# A minibinder against a helix-turn-helix regulator

A histidine sat in a loop at the heart of the target site, preceded by a threonine and an arginine and followed by a helix carrying an aspartate. The target was a helix-turn-helix transcriptional regulator from Streptosporangiales, possibly a single domain of it. All structures and outcomes here were predicted by computation, and none was checked by experiment.

Target: MQVTKADGRKIREKREAADLTVDELVDALTKREKITRHPDTIRNLELGHKQPGFKLLNAIARVLNVPREELLADDGAEVNA

Starting binder: MTAIEKRKKILKDLEKPVDEEFYIDSMVELYKLLYEGKISKKNRDYAHDELDNIAESFEAMEGNYDKELYRKDVKKILKFLEENQ

In silico complex, binder last:
């Protein structure tokens, strides 16, 4: 099974780079993507306590204006390891 | 409006057709209900995860979601909240 997980730290980093609070991200998900979630869901994703489904992850990437791949965990490989 | 009154309003409104506007409004209110009652953190986290699961299912079906399943799932959550206050 080839399932690459979202990286909550990267989600937080890209949200902060987009200058959005968690509440603002939730609001944008609802208004632009018709996706409802409580802000605590987003906080739990960023802390690594929860994984987003594909639709939620793709919507987050669109709201943050980044490729979905930038929100995914590395496969454990480090460049110049 | 009390949490009890909000639960009753949602139950009554579920008798109406479930369109996207109703779905969005009801889910927002359901999430709010988790934090307006006297419910343990454990039970609130369970209900929160169930709401997230409903949302994921609805979004995966892209509007083809079984509306009777939605009504059933919401009634189940409201009953859970009533029993665990």
């Amino acid at each position: 099974m080839q399932v690459t997980k979202a990286d909550g730290r990267k989600i937080r980093e890209k949200r902060e780079a987009a200058d959005l609070t968690v509440d603002e991200l939730v609001d944008a998900l609802t208004k632009r993507e018709k996706i409802t979630r409580h802000p605590d869901t987003i906080r739990n994703l960023e802390l690594g306590h929860k994984q987003p489904g594909f639709k939620l992850l793709n919507a987050i990437a669109r709201v943050l204006n980044v490729p979905r791949e930038e929100l995914l965990a590395d496969d454990g490989a480090e460049v110049n390891a | 409006m009390t949490a009890i009154e909000k639960r009753k309003k949602i139950l009554k409104d579920l008798e109406k057709p479930v369109d996207e506007e109703f779905y969005i409004d009801s889910m927002v209110e359901l999430y709010k209900l988790l934090y307006e009652g006297k419910i343990s953190k454990k039970n609130r986290d369970y209900a929160h995860d169930e709401l997230d699961n409903i949302a994921e299912s609805f979004e995966a079906m892209e509007g083809n979601y079984d509306k009777e399943l939605y009504r059933k799932d919401v009634k189940k959550i409201l009953k859970f909240l009533e029993e665990n206050q």

The 85-residue binder met the site mainly through helices 2 and 3. Each mutant carried one change and was compared with the parent, the best design up to that point.

## Helix 2 and the target loop

Once I24T was made, the predicted interaction with the target was undermined. Binder Ile24 had rested against target Lys34 and Thr36, whereas threonine only grazed Thr30 and Thr36. The smaller, more polar side chain probably covered the loop less well.

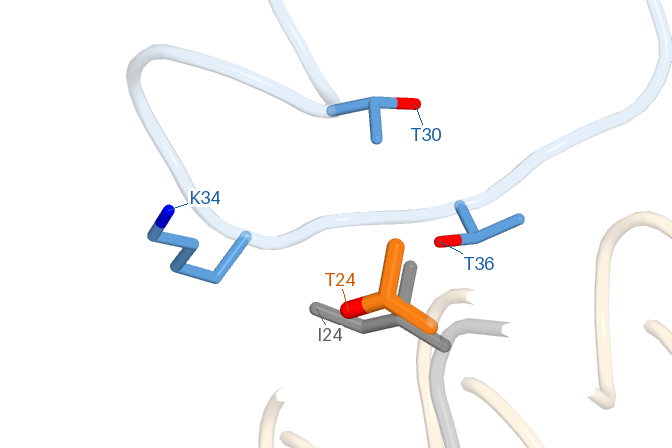
I24T near target Thr30, Lys34 and Thr36, with the old side chain gray, the new one orange and target residues blue. Here and below, any dashes link polar atoms that lie close in one sampled model; the text goes by what most predictions agree on, which may be fewer bonds.

Applied to the starting binder, Y31N was predicted to be roughly neutral. The tyrosine had spanned target Thr36, Arg37 and His38; asparagine reached only His38, and binder Glu56 lost its salt bridge to Arg37. These losses did not explain the even result, and Tyr31 stayed.

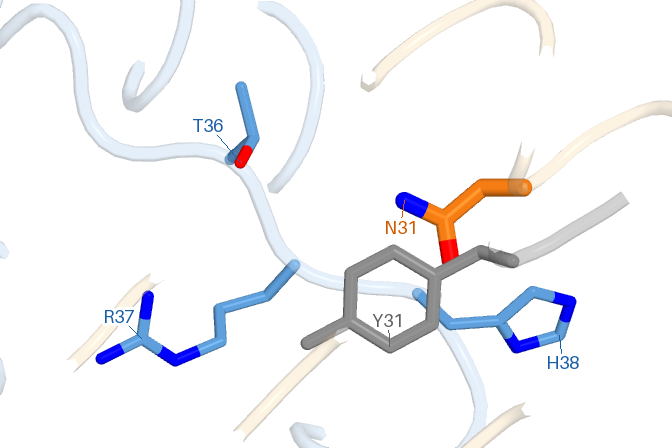
Y31N beside target Thr36, Arg37 and His38.

With Y23R, the binder was predicted to hold the target more tightly, and this mutant became the parent. Neither side chain made much contact: tyrosine brushed target Thr36, and arginine brushed Lys34. Binder Glu59 gained a hydrogen bond to the Thr36 backbone, while Glu56 lost its salt bridge to Arg37. The benefit may have been indirect, through how the binder settled against the loop.

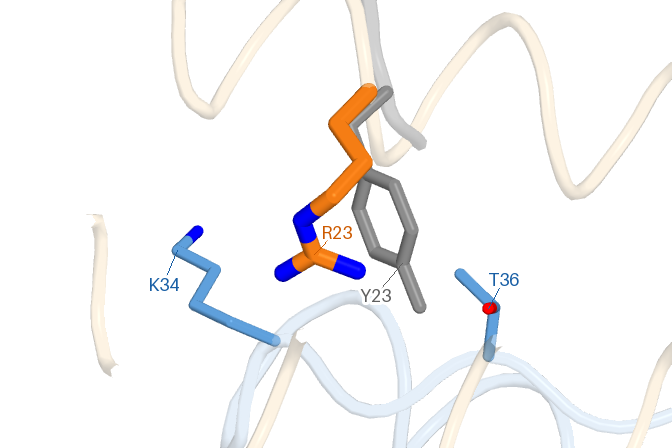
Y23R near target Lys34 and Thr36.

After M27H, the modelled interaction was weaker. Histidine lay against target Thr36 as methionine had, but binder Ile24 lost its own contact with that threonine. A rigid, polar ring may have fitted this spot less easily than a flexible, nonpolar chain.

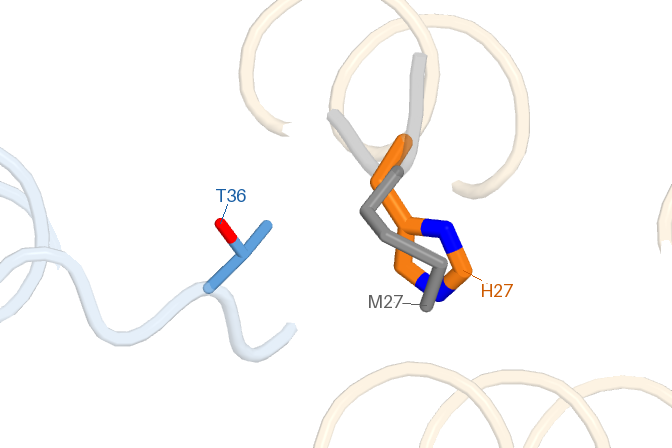
M27H against target Thr36.

Y31L was predicted to be detrimental to binding. In this parent the tyrosine touched target Arg37 and His38; leucine kept both and added Thr36. Binder Glu59 also gained a hydrogen bond to Thr36, although Asp52 no longer nestled against target Thr41. The contacts gave no clear reason for the decline.

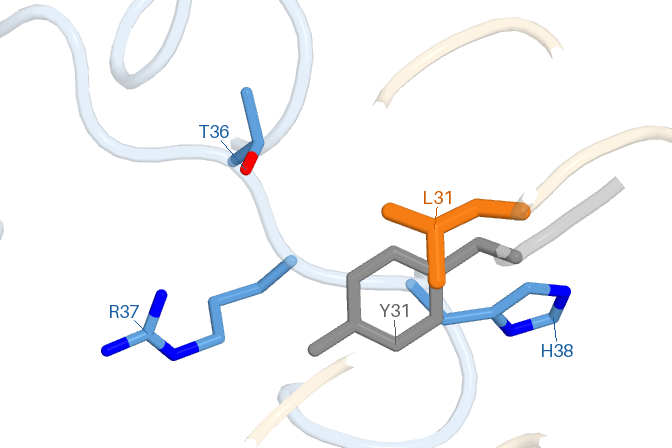
Y31L beside target Thr36, Arg37 and His38.

## Helix 3 facing Arg37 and Thr41

With A55D, the binder was expected to bind far more loosely. The alanine, on helix 3, had only skimmed target Thr36 and Arg37, and the aspartate mutant could not be placed reliably on the target. Even with an arginine nearby to complement its charge, there was probably too little room for a carboxylate.

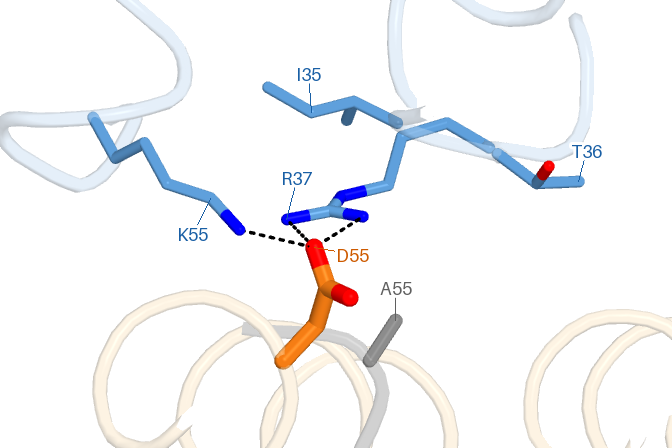
A55D near target Ile35, Thr36, Arg37 and Lys55.

Once H48Y was made, the predicted interaction was severely undermined. Binder His48 had fitted against target His38 and Asp40 while hydrogen-bonding to Thr41. With tyrosine, no dependable arrangement of the complex emerged, suggesting that the longer aromatic side chain overfilled the space.

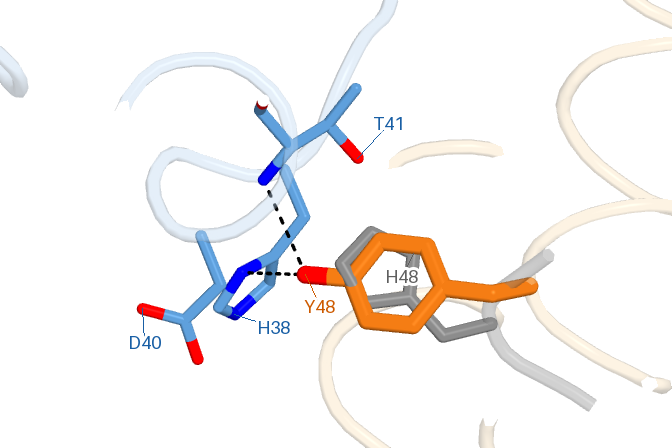
H48Y facing target His38, Asp40 and Thr41.

## Around His38 and Asp40

Applied to this parent, Y35D was predicted to be strongly beneficial, and it was carried forward alongside Y23R. The tyrosine, on helix 2, had leaned on target His38 and hydrogen-bonded to Asp40. Aspartate stayed against His38 and hydrogen-bonded to it instead. Binder Arg44 now formed a hydrogen bond to His38 and a salt bridge with Asp40, while Ile24 lost contact with Thr36. The short, acidic side chain plausibly both made room for Arg44 and helped orient it, building a polar network around the target histidine.

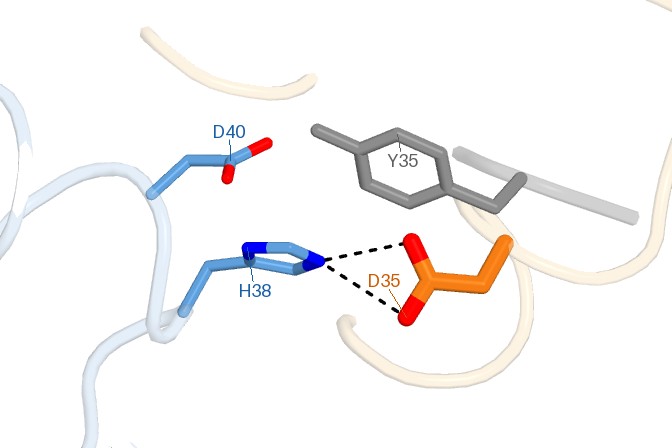
Y35D beside target His38 and Asp40.

## Along the Lys34–His38 loop

With E56N, predicted binding was much looser. The glutamate on helix 3 had been only in marginal contact with target Arg37 and Gly53. Asparagine made a hydrogen bond to Arg37, but binder Glu59 lost its bond to the Thr36 backbone. That loss, or the removal of negative charge near a basic patch, may have outweighed the new bond.

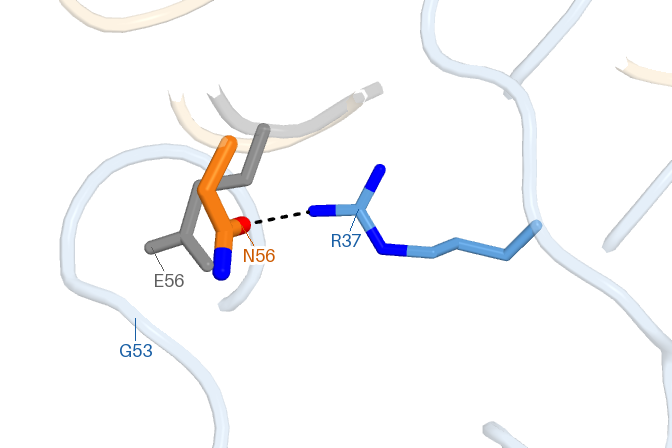
E56N near target Arg37 and Gly53.

Following I24Y, the computed interaction was greatly weakened. Tyrosine lay against target Lys34 just as isoleucine had. Binder Val28 even gained contact with Thr36, and Glu56 a hydrogen bond to the Gly53 backbone. The contacts did not account for the drop, though the bulky ring may have shifted the binder's seating.

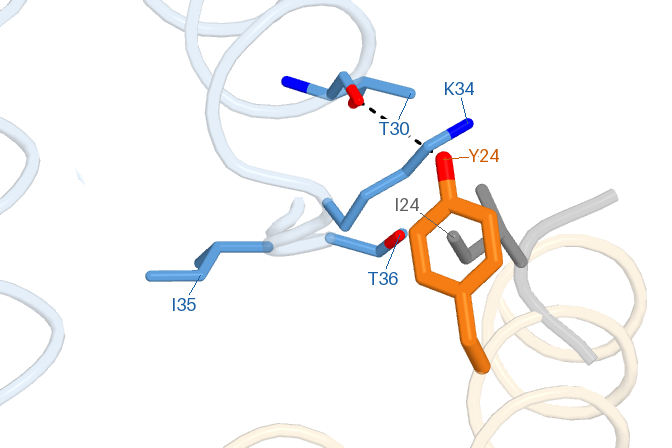
I24Y near target Thr30, Lys34, Ile35 and Thr36.

## The helices flanking His38 and Thr36

H48V was predicted to be about neutral for binding, so the parent kept its histidine. Valine still touched target His38 but gave up the Asp40 contact and the hydrogen bond to Thr41. Elsewhere, binder Asp49 formed a salt bridge with target Lys50 and Asp52 settled against Arg37, while Asp45 came close to the like-charged Asp40. Gains and losses apparently balanced.

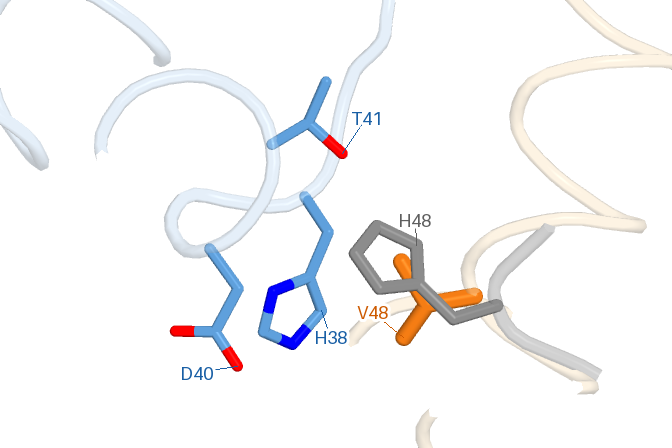
H48V facing target His38, Asp40 and Thr41.

Carrying A55I, the binder was predicted to grip far more loosely. The alanine's light touch on target Thr36 and Arg37 gave way to a complex with no trustworthy placement. Since a nonpolar replacement fared as poorly as the charged aspartate, size was the likelier problem.

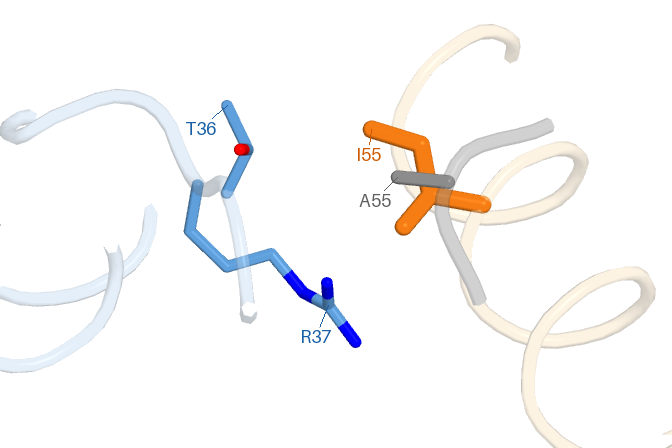
A55I near target Thr36 and Arg37.

Once M27V was in place, the modelled interaction deteriorated sharply. Valine retained the contact with target Thr36, and binder Asp49 gained a salt bridge to Lys50. However, binder Arg44 lost its bonds to His38 and Asp40, and His48 came away from Asp40. The short, branched residue may have altered how helix 2 sat, with effects across the interface. Like histidine, it touched Thr36 without substituting for methionine.

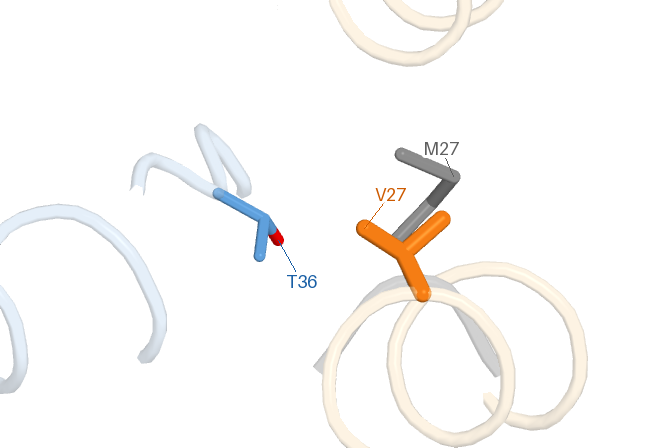
M27V against target Thr36.

## The edge at Lys55

E62W was predicted to be highly detrimental to binding. The glutamate, in a binder loop, had formed a salt bridge with target Lys55, whereas tryptophan found no lasting partner. Binder Glu56 regained its salt bridge to Arg37, but this apparently could not make up for the lost charge pair.

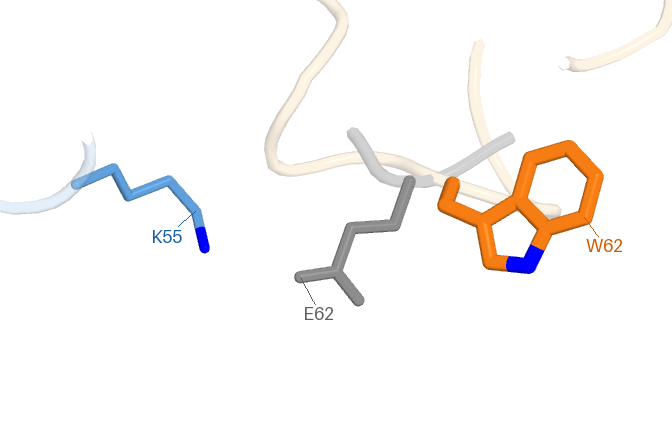
E62W near target Lys55.

## The side chains surrounding His38

With D35S, the binder was expected to hold the target more loosely. Serine scarcely reached target His38, which aspartate had both touched and hydrogen-bonded. Binder Arg44 also lost its bonds to His38 and Asp40, although Ile24 recovered contact with Thr36. Because serine was small too, the earlier gain from aspartate seemed to need the carboxylate and not merely removal of the tyrosine ring.

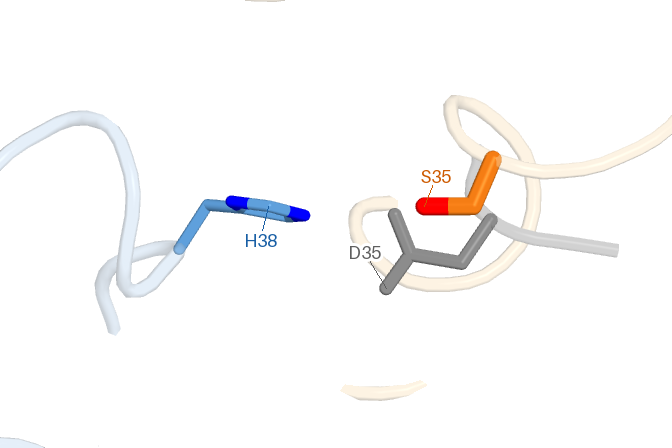
D35S beside target His38.

After H48S, the predicted interaction was weakened. Serine only grazed target His38 and Thr41, losing the histidine's close fit and hydrogen bond. The binder's Asp49 paired with Lys50 and its Asp52 met Arg37, as in the valine mutant. The difference between those mutants suggested that position 48 needed enough bulk to cover His38, though less than tyrosine brought.

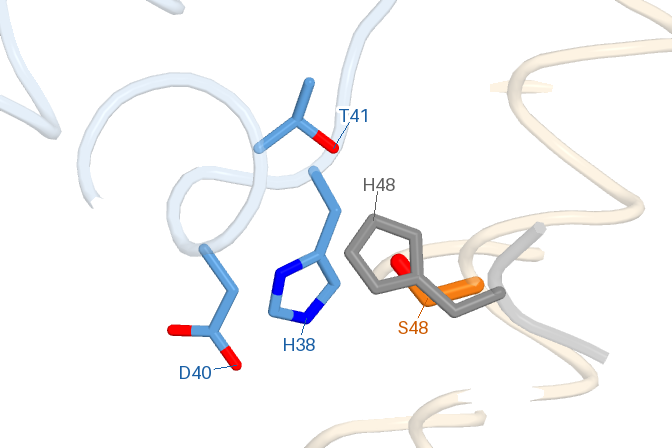
H48S facing target His38, Asp40 and Thr41.

Applied to the parent carrying Arg23 and Asp35, Y31N was predicted to be detrimental. Again asparagine kept only target His38, giving up Thr36 and Arg37. Binder His48 gained a hydrogen bond to His38 and Asp49 a salt bridge to Lys50, but Arg44 lost its bonds to His38 and Asp40. His48 also left Asp40, and binder Asp45 drew near that like charge. A change tolerated in the starting binder was costly here, perhaps because there was now an Arg44 network to disturb.

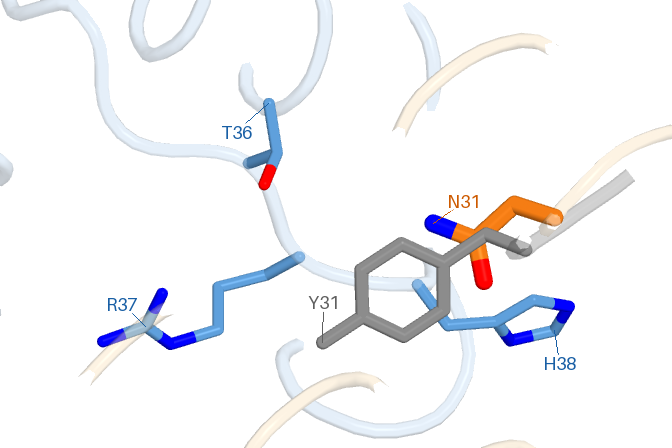
Y31N beside target Thr36, Arg37 and His38.

## The binder loop opposite Lys55

With E62N, predicted binding was looser. Asparagine replaced the glutamate's salt bridge to target Lys55 with a hydrogen bond. The penalty was smaller than with tryptophan, consistent with a neutral polar group partly standing in for the negative charge.

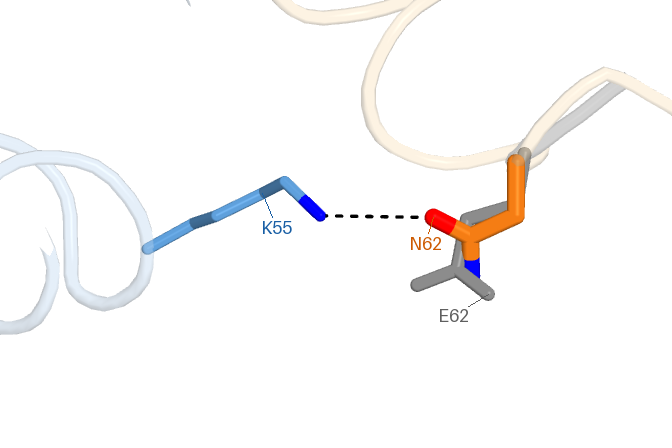
E62N near target Lys55.

## What the target favored

The best design overall carried Y23R and Y35D. It was predicted to bind far better than the starting binder, with a confidently modelled interface.

Final binder: MTAIEKRKKILKDLEKPVDEEFRIDSMVELYKLLDEGKISKKNRDYAHDELDNIAESFEAMEGNYDKELYRKDVKKILKFLEENQ

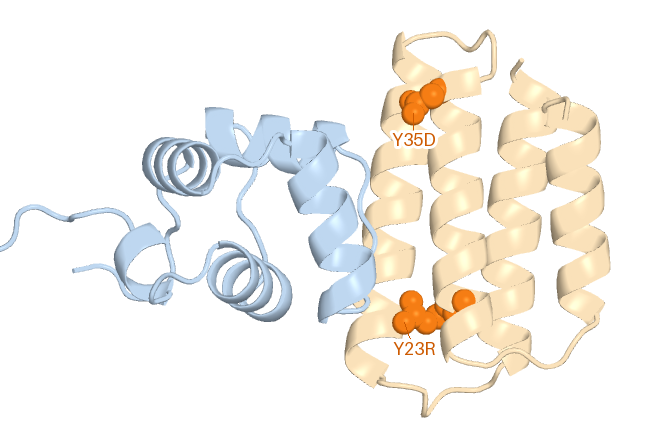
The whole final complex, with the target pale blue, the binder pale orange and side chains that differ from the start shown as orange spheres.

The predictions favored a polar network around target His38 and Asp40, made by a short acid at binder position 35 together with Arg44. Position 48 needed moderate bulk against His38, from histidine or valine. Along the target loop, the preference was for Ile24 on Lys34, flexible Met27 on Thr36, and the broad ring of Tyr31 across Thr36, Arg37 and His38. Arginine was favored over tyrosine at position 23 despite little direct contact.

The target's basic residues were met by binder acids: Asp52 with Lys50, Glu59 with Arg37, and Glu62 with Lys55. Asp52 also bonded to Thr41 and Glu59 to the Thr36 backbone, though neither position was varied. The predictions argued against enlarging Ala55, placing tyrosine at 24 or 48, shrinking 24 to threonine or 48 to serine, and removing the negative charge at 35, 56 or 62.